# Designing a minibinder for a nucleotidyltransferase family protein

How can a small protein hold on to a surface where greasy side chains sit among charged and polar ones? It has to cover the nonpolar patches without leaving buried polar groups short of partners. Here a 92-residue minibinder faces that problem on a nucleotidyltransferase family protein from the Terrabacteria group. All structures and binding outcomes below are computed predictions, not measurements.

Target sequence: MVDSEAIQVTLLVTGVLDALGIPYVIGGSMASIIHGMLRTTMDVDIVADMRSEHVTPFVRGLQDAFYVDEQSVRQAIQRRQSFNLIHLDTLFKVDIFIPRERPFDQQQLRRRMAEQVGANRGEQIWVLSAEDVVLAKLEWFRMGGEVSERQWRDILGVLRTQQSALDKDYLRQWAQVLSVADLMEQALQASAGIE

Starting binder: MEEDDDERVDRIVEKFVELIERALKKFPGLKDKKVSDRLKKFLRKLVKRLKDGESIPFSQTVESDGRLYFIFIEIRKEGGKIKITVRVAPIE

Predicted complex (target, then binder):
């Protein structure tokens, strides 16, 4: 089943984001965990459209449970970068990324999917669509030098699990925009055939 | 027995605070900056809870006289020994 500590820590953060009306989307690793890939000790990555007026209430809402530095939050917003949250009781790290002004970051937020977490909870979190998980991972794979067998395996895993449910026209369109069209075609071929 | 452990943790945290403040002093605008109580408390938790083979890298921003500085901190435990790495750089 899904790692309940990672889910609990995530819900503390997303609870504050929701209370402040901050749109967000959680990266593909958490989405993979929620859909049946069991992983322990994973960092959580959240893209959140946080603005300057959110900083003080965000920090106040989390500072009792997390190490968070208010100036770092303000700087990340100004520079459209990221900042850390570290859960004091478990040491799980949550990284918050401020969306860049490129279209793909806005597309991720527009296409986010609601997922119910935990067997008996009515709480939900917003995660990347399956297509956007693949696209984001291809971009990271290229930036990392195209050497990570784990990243490639994750990409193929999503493609194989989702199969015909994926919008392949969308994938190809955005792979062109992200300059990973060659990798997208390689992944589609590898997911359809013998590894 | 627990008080001996607390004394050991306190000594390690004091050493880490000294190393952080030494790194800050390399910049004239930061020479009087002190490690906050919040960071000290967090360092105590790291020293007590970090397991062998683990590392926690994190960063924060400090401001002095209208200038911003980036502080990168990494705490790691290897072979039963806990270590800190600190880097400070101005933000342009």
């Amino acid at each position: 089943m899904v790692d309940s500590e990672a889910i609990q820590v995530t819900l503390l953060v997303t609870g504050v984001l929701d209370a402040l009306g901050i749109p967000y989307v959680i990266g593909g690793s958490m989405a993979s965990i929620i859909h049946g890939m069991l992983r322990t000790t994973m960092d959580v990555d959240i893209v959140a459209d946080m603005r300057s007026e959110h900083v003080t209430p965000f920090v106040r809402g989390l500072q009792d449970a997390f190490y968070v530095d208010e100036q770092s939050v303000r700087q990340a917003i100004q520079r459209r970068q990221s900042f850390n949250l570290i859960h004091l009781d478990t040491l799980f790290k949550v990284d918050i990324f401020i969306p860049r002004e490129r279209p793909f970051d806005q597309q991720q937020l527009r296409r986010r999917m609601a997922e119910q977490v935990g067997a008996n909870r009515g709480e939900q979190i917003w995660v990347l669509s399956a297509e956007d998980v693949v696209l984001a991972k291809l971009e990271w794979f290229r930036m990392g030098g195209e050497v990570s067998e784990r990243q490639w395996r994750d990409i193929l895993g999503v493609l194989r699990t989702q199969q015909s449910a994926l919008d392949k026209d969308y994938l190809r369109q955005w792979a062109q925009v992200l300059s990973v069209a060659d990798l997208m075609e390689q992944a589609l071929q590898a997911s359809a055939g013998i590894e | 027995m627990e008080e001996d452990d607390d004394e050991r943790v306190d000594r390690i945290v004091e050493k880490f605070v000294e190393l952080i403040e030494r790194a800050l002093k390399k910049f004239p605008g930061l020479k009087d900056k002190k490690v906050s109580d919040r960071l000290k408390k967090f360092l105590r938790k790291l020293v007590k809870r970090l397991k062998d083979g683990e590392s926690i890298p994190f960063s924060q921003t400090v401001e002095s006289d209208g200038r911003l500085y980036f502080i990168f901190i990494e705490i790691r435990k290897e072979g039963g020994k806990i270590k800190i790495t600190v880097r400070v750089a101005p933000i342009e």

The starting binder meets the target mainly through its second helix and first strand. Each candidate carries mutations in the binder and is compared with the parent, the best design so far.

## Candidate 1

Is the variant with leucine 68 to methionine and glutamate 92 to histidine predicted to be the better binder? No, it is predicted to be comparable.

On the binder's second strand, flexible Met68 rests against target Gln71 and Gln75, which leucine only grazes. At the chain's end, however, His92 loses the backbone hydrogen bond to target Arg79. The changes may cancel, or both may matter little. The starting design remains the parent.

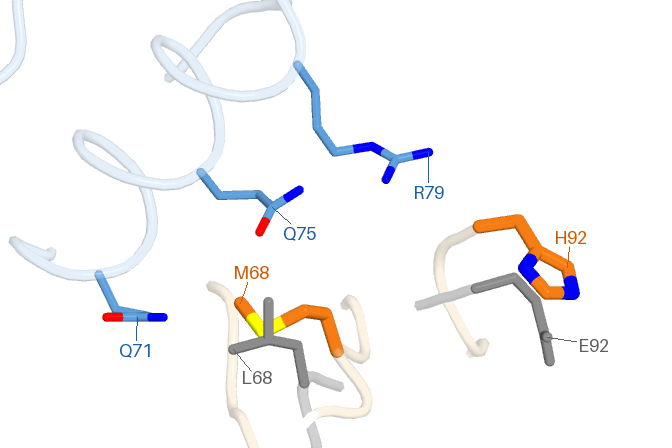
Leucine 68 to methionine and glutamate 92 to histidine beside target Gln71, Gln75 and Arg79, with old side chains gray, new ones orange and target residues blue. Throughout, dashed lines are the polar contacts of just the one model drawn; the text counts only contacts that most of the models share.

## Candidate 2

Do phenylalanine 58 to leucine and threonine 61 to leucine compromise recognition of the target? Yes, predicted recognition suffers badly, and the parent stays.

Both lie in the binder's first strand. In the parent, Phe58 lies against target Tyr67, while Thr61 touches target Gln71 and makes backbone hydrogen bonds to Asp69 and Ser72. The variant has no reliable modeled placement, and this pairing cannot show which mutation is responsible.

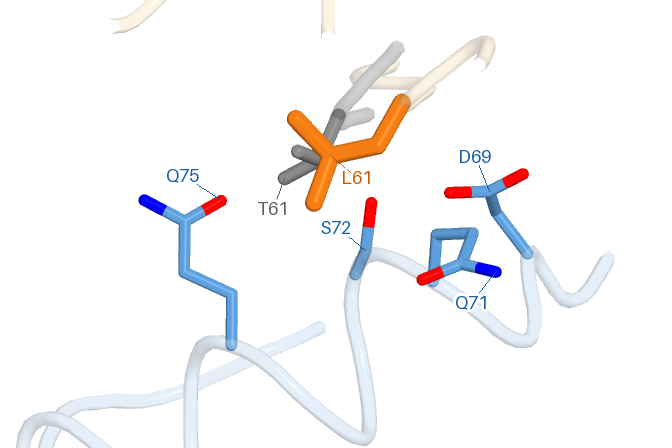
Threonine 61 to leucine near target Asp69, Gln71, Ser72 and Gln75.

## Candidate 3

What binding outcome is expected from phenylalanine 58 to tyrosine? Binding is likely much impaired, so the mutation is dropped.

The only addition is a hydroxyl on the ring that meets target Tyr67, yet the complex can no longer be modeled with confidence. Perhaps the hydroxyl finds neither room nor a hydrogen-bond partner.

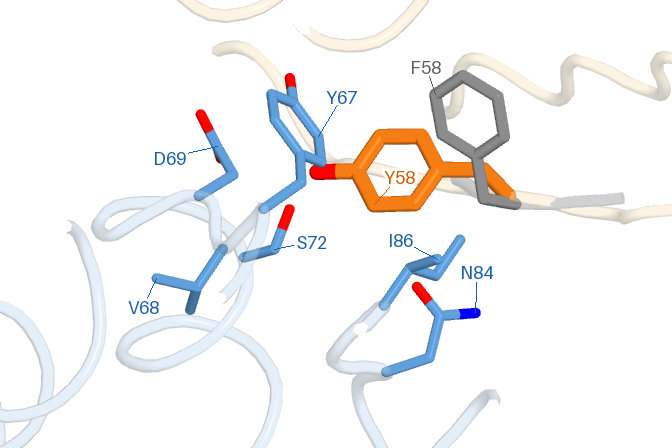
Phenylalanine 58 to tyrosine among target Tyr67, Val68, Asp69, Ser72, Asn84 and Ile86.

## Candidate 4

Is phenylalanine 42 to isoleucine predicted to give a better binder? No, it is predicted to be worse, and is discarded.

From the binder's helix, Phe42 covers target Tyr67, Ile86 and Leu88. Isoleucine is also hydrophobic, but branches close to the backbone, which may suit the helix or this patch poorly. Its contacts are unknown because the variant's placement is uncertain.

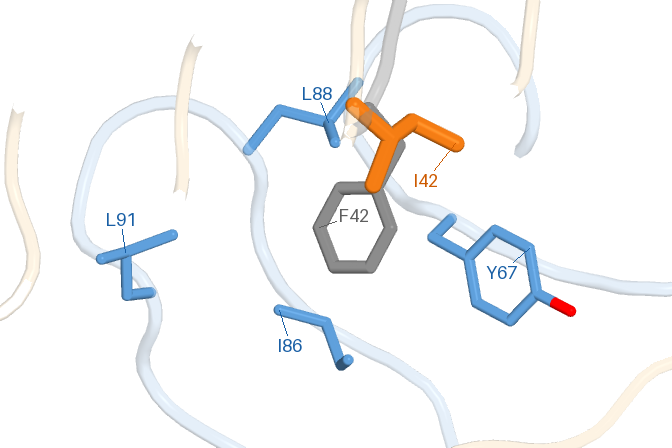
Phenylalanine 42 to isoleucine facing target Tyr67, Ile86, Leu88 and Leu91.

## Candidate 5

Do glutamine 60 to tyrosine and threonine 61 to arginine compromise recognition? Yes, the predicted loss is large, and neither is kept.

In the parent's first strand, Gln60 hydrogen-bonds to target Tyr67 and lies against Asp69, while Thr61 anchors the backbone. With both enlarged, no dependable arrangement emerges. Crowding or loss of the glutamine's bond could explain this, but the mutations cannot be judged separately.

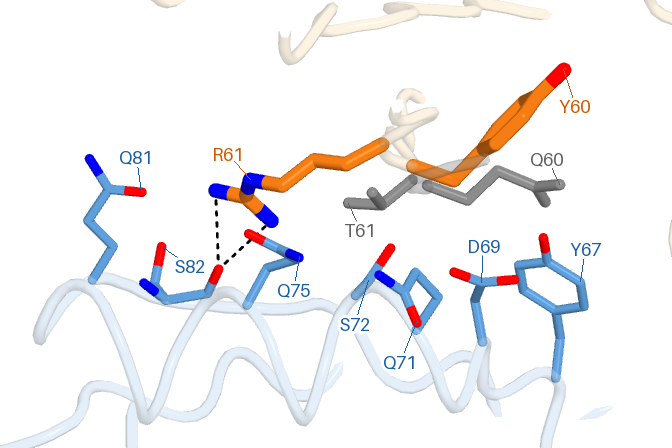
Glutamine 60 to tyrosine and threonine 61 to arginine near target Tyr67, Asp69, Gln71, Ser72 and Gln75.

## Candidate 6

How are arginine 38 to asparagine and phenylalanine 42 to proline expected to affect binding? They likely impair it, so the parent stands.

Binder Arg38 reaches the backbone of target Gln63 and Phe66 with hydrogen bonds that shorter asparagine may be unable to make. Proline removes the ring covering the hydrophobic patch and tends to disrupt helices. Either could matter, and the modeled complex is too uncertain to say.

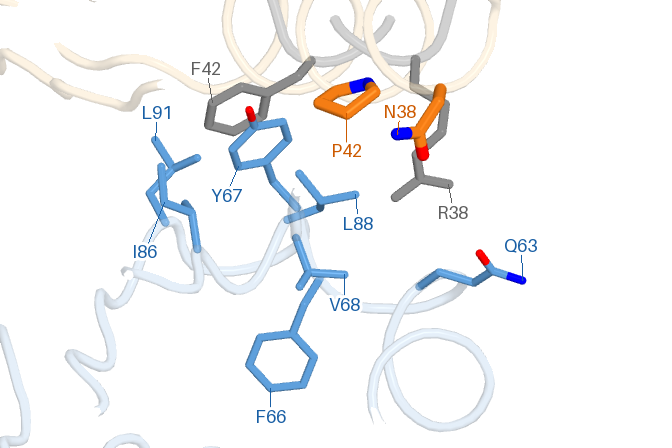
Arginine 38 to asparagine and phenylalanine 42 to proline opposite target Gln63, Phe66, Tyr67, Ile86 and Leu88.

## Candidate 7

Is the arginine 49 to lysine variant predicted to be the better binder? Yes, and it becomes the parent.

At the end of the binder's helix, lysine keeps the positive charge and the packing against target Asp89 and Leu91, though arginine's hydrogen bond to the Asp89 backbone goes. Elsewhere, binder Pro57 gains a backbone hydrogen bond to target Lys93, and binder Thr61 loses its bond to target Asp69 while meeting Gln75. The slimmer side chain may let the binder settle differently.

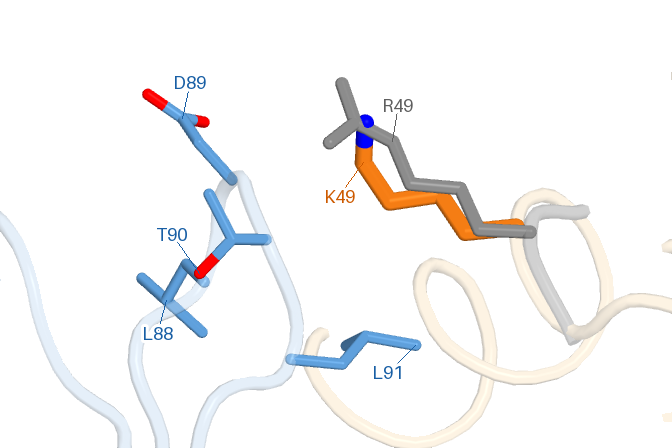
Arginine 49 to lysine beside target Leu88, Asp89, Thr90 and Leu91.

## Candidate 8

Do arginine 38 to methionine and lysine 49 to glutamate compromise recognition? Yes, predicted recognition falls sharply, and both are rejected.

In this parent, Arg38 hydrogen-bonds to target Gln63 and rests on Tyr67; a methionine side chain cannot donate that bond. Glutamate puts a negative charge where the binder meets target Asp89, inviting repulsion. Both explanations remain inferences, as the variant finds no convincing position on the target.

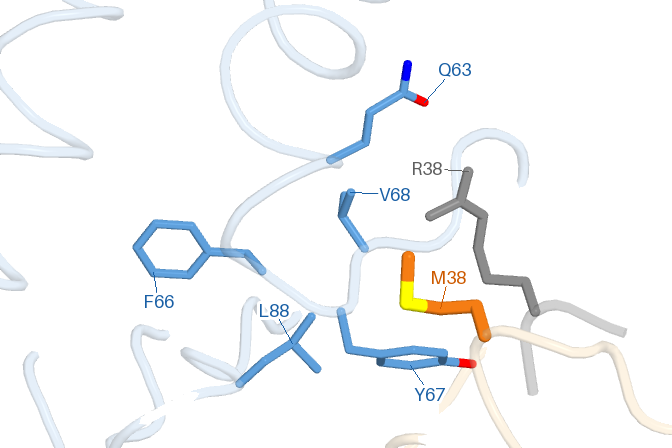
Arginine 38 to methionine near target Gln63, Phe66, Tyr67, Val68 and Leu88.

## Candidate 9

What is the expected effect of threonine 61 to tyrosine? Binding is likely improved, and this candidate is the new parent.

Binder residue 61 keeps its backbone hydrogen bond to target Ser72. Where threonine packs only against Gln75, the ring lies along Ser72, Gln75 and Arg79 of the target helix. Binder Leu68 also meets target Arg79, as binder Ile91 loses that contact. The broad ring probably helps by covering the nonpolar stems of these polar residues.

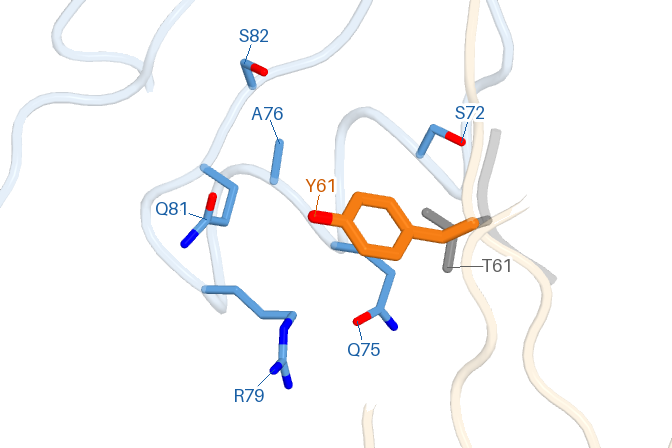
Threonine 61 to tyrosine alongside target Ser72, Gln75, Ala76 and Arg79.

## Candidate 10

Is lysine 45 to arginine predicted to give a better binder? No, the two are predicted to be comparable, so lysine stays.

Both side chains extend from the binder's helix onto target Leu88. Arginine adds a salt bridge to target Asp89 that this parent lacks. Such pairs often contribute little when water competes for the charges, which may be the case here.

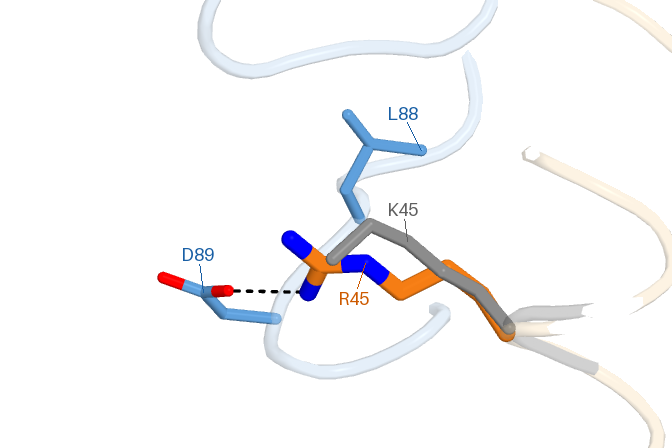
Lysine 45 to arginine beside target Leu88 and Asp89.

## Candidate 11

Do glutamine 60 to phenylalanine and glutamate 63 to aspartate compromise recognition? Yes, predicted recognition weakens, and the parent is retained.

Binder Phe60 still touches target Asp69 but cannot hydrogen-bond to Tyr67. Binder Asp63 loses glutamate's faint contact with target Gln71 and Gln75. Despite new contacts with target Asp69 and Gln71, three backbone hydrogen bonds disappear: binder Pro57 to target Lys93, Ser59 to Asn84, and Tyr61 to Ser72.

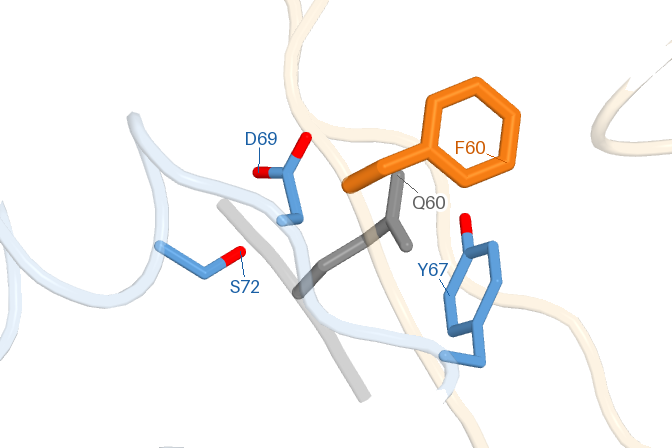
Glutamine 60 to phenylalanine near target Tyr67, Asp69 and Ser72.

## Candidate 12

What is expected from glutamine 60 to phenylalanine alone? Binding is likely impaired, so glutamine stays.

Contact with target Asp69 again survives while the hydrogen bond to Tyr67 goes, and binder Leu68 leaves target Arg79. This mutation thus costs something without the change at 63, suggesting that the glutamine's polar amide matters more than bulk.

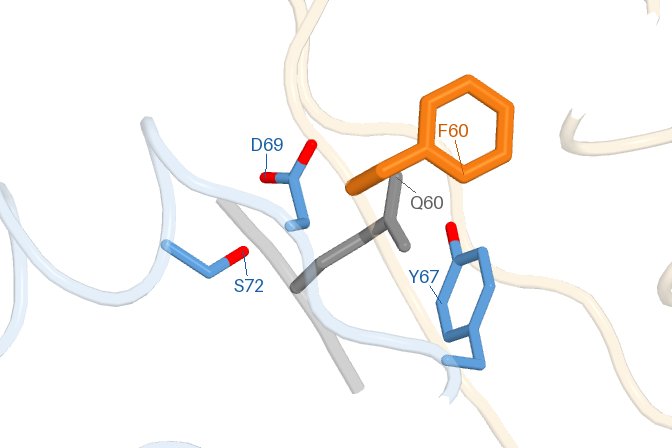
Glutamine 60 to phenylalanine, as a single mutation, near target Tyr67, Asp69 and Ser72.

## Candidate 13

Is the phenylalanine 58 to glutamine variant predicted to be the better binder? No, it is predicted to be far worse, and is set aside.

In this parent, Phe58 spans target Tyr67 and Ile86; glutamine touches only Tyr67. The binder strand loses its backbone bonds to target Lys93, Asn84 and Ser72, although binder Ser59 makes a new one to Ser72. The ring appears to help seat the whole strand.

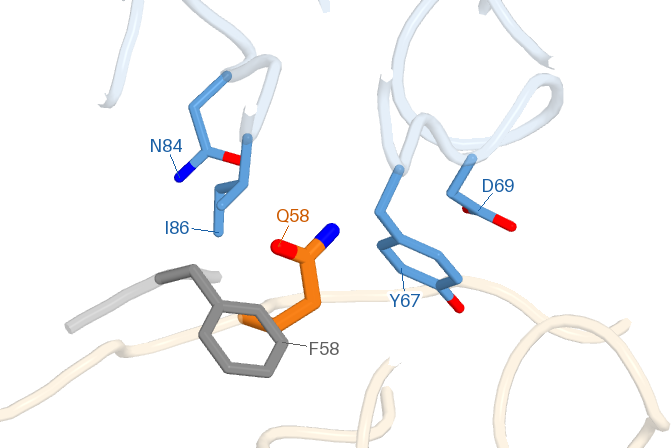
Phenylalanine 58 to glutamine among target Tyr67, Asp69, Asn84 and Ile86.

## Candidate 14

Does leucine 39 to valine compromise recognition? Yes, recognition is predicted to decline, so leucine is kept.

Leu39, in the binder's helix, presses on target Tyr67, which shorter valine hardly reaches. The binder gains contacts through Ile56 and Tyr61, but Phe58 leaves target Ile86, and the backbone bonds to target Lys93 and Asn84 vanish. A small gap beside Tyr67 seems enough to shift the interface.

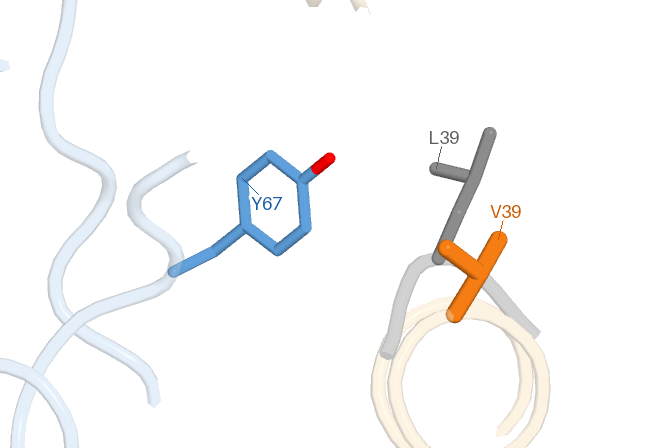
Leucine 39 to valine beside target Tyr67.

## Candidate 15

How is phenylalanine 58 to leucine expected to fare on its own? Binding is likely much impaired, and the parent is unchanged.

Like glutamine, leucine keeps target Tyr67, loses Ile86 and brings the same rearrangement of backbone bonds. Hydrophobicity is therefore not enough. Together with the tyrosine result, this suggests a space fitted to a plain aromatic ring.

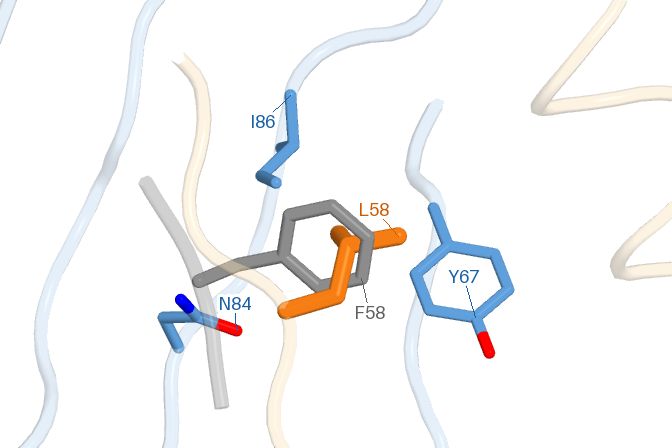
Phenylalanine 58 to leucine facing target Tyr67, Asn84 and Ile86.

## Candidate 16

Is tyrosine 61 to histidine predicted to give a better binder? No, it is predicted to be worse, so tyrosine remains.

Binder His61 adds hydrogen bonds to target Asp69 and Ser72 and touches Gln71, but no longer reaches Arg79. Binder Leu68 also leaves that arginine, and the backbone bonds to target Lys93 and Asn84 are lost. The new local bonds apparently cannot replace what the longer side chain supports.

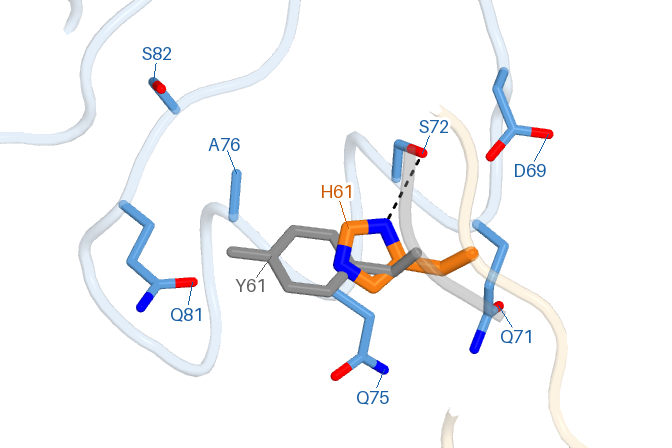
Tyrosine 61 to histidine near target Asp69, Gln71, Ser72 and Gln75.

## Candidate 17

Do phenylalanine 42 to leucine and isoleucine 75 to valine compromise recognition? No, predicted recognition improves, and both are carried forward.

Binder Leu42 covers the same target residues as phenylalanine: Tyr67, Ile86 and Leu88. Position 75, in the binder's second strand, has no lasting target contact before or after. Binder Arg38, Lys41 and Leu50 gain packing on target Tyr67, Leu88 and Leu91, respectively. Leucine, smaller than phenylalanine and better suited to helices than isoleucine, may let the helix sit closer, but neither mutation can take the credit alone.

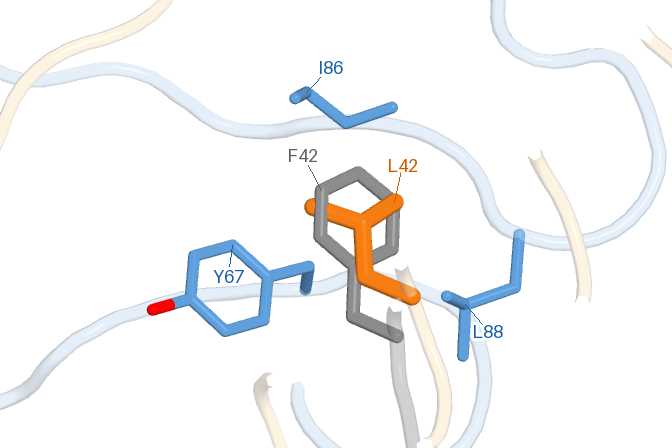
Phenylalanine 42 to leucine against target Tyr67, Ile86 and Leu88.

## What this target wants from a binder

Candidate 17 is the best design overall, with a confidently modeled interface and far better predicted binding than the start. It carries arginine 49 to lysine, threonine 61 to tyrosine, phenylalanine 42 to leucine and isoleucine 75 to valine.

Final binder: MEEDDDERVDRIVEKFVELIERALKKFPGLKDKKVSDRLKKLLRKLVKKLKDGESIPFSQYVESDGRLYFIFIEVRKEGGKIKITVRVAPIE

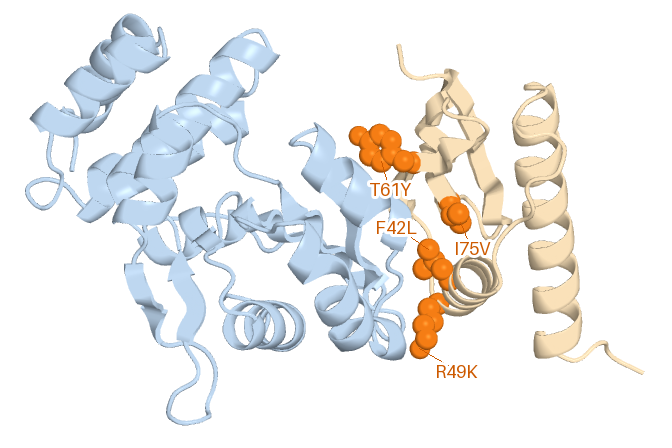
The whole final complex, with the target pale blue, the binder pale orange and side chains that differ from the start as orange spheres.

The predictions favor closely fitted hydrophobic side chains over target Tyr67, Ile86 and Leu88: phenylalanine at binder position 58, leucine at 39, and leucine (tested only with Val75) or phenylalanine at 42. Binder Leu46 and Leu50 extend this cover to target Leu91.

Along the binder's first strand, they favor a hydrogen-bonding glutamine at 60 for target Tyr67 and a long aromatic tyrosine at 61 that reaches target Arg79. The best design also ties this strand to target Lys93, Asn84 and Ser72 through backbone hydrogen bonds. Near target Asp89, lysine is preferred to arginine at binder position 49, while either serves at 45. Binder Arg38 stays beside target Gln63, though its replacements are never tested alone.

The predictions argue against tyrosine, leucine or glutamine at binder position 58, valine at 39, isoleucine at 42, phenylalanine at 60 and histidine at 61. Proline at 42 and glutamate at 49 are chemically suspect, but appear only alongside other mutations. Above all, they discourage trading the strand's overall fit for an extra local contact.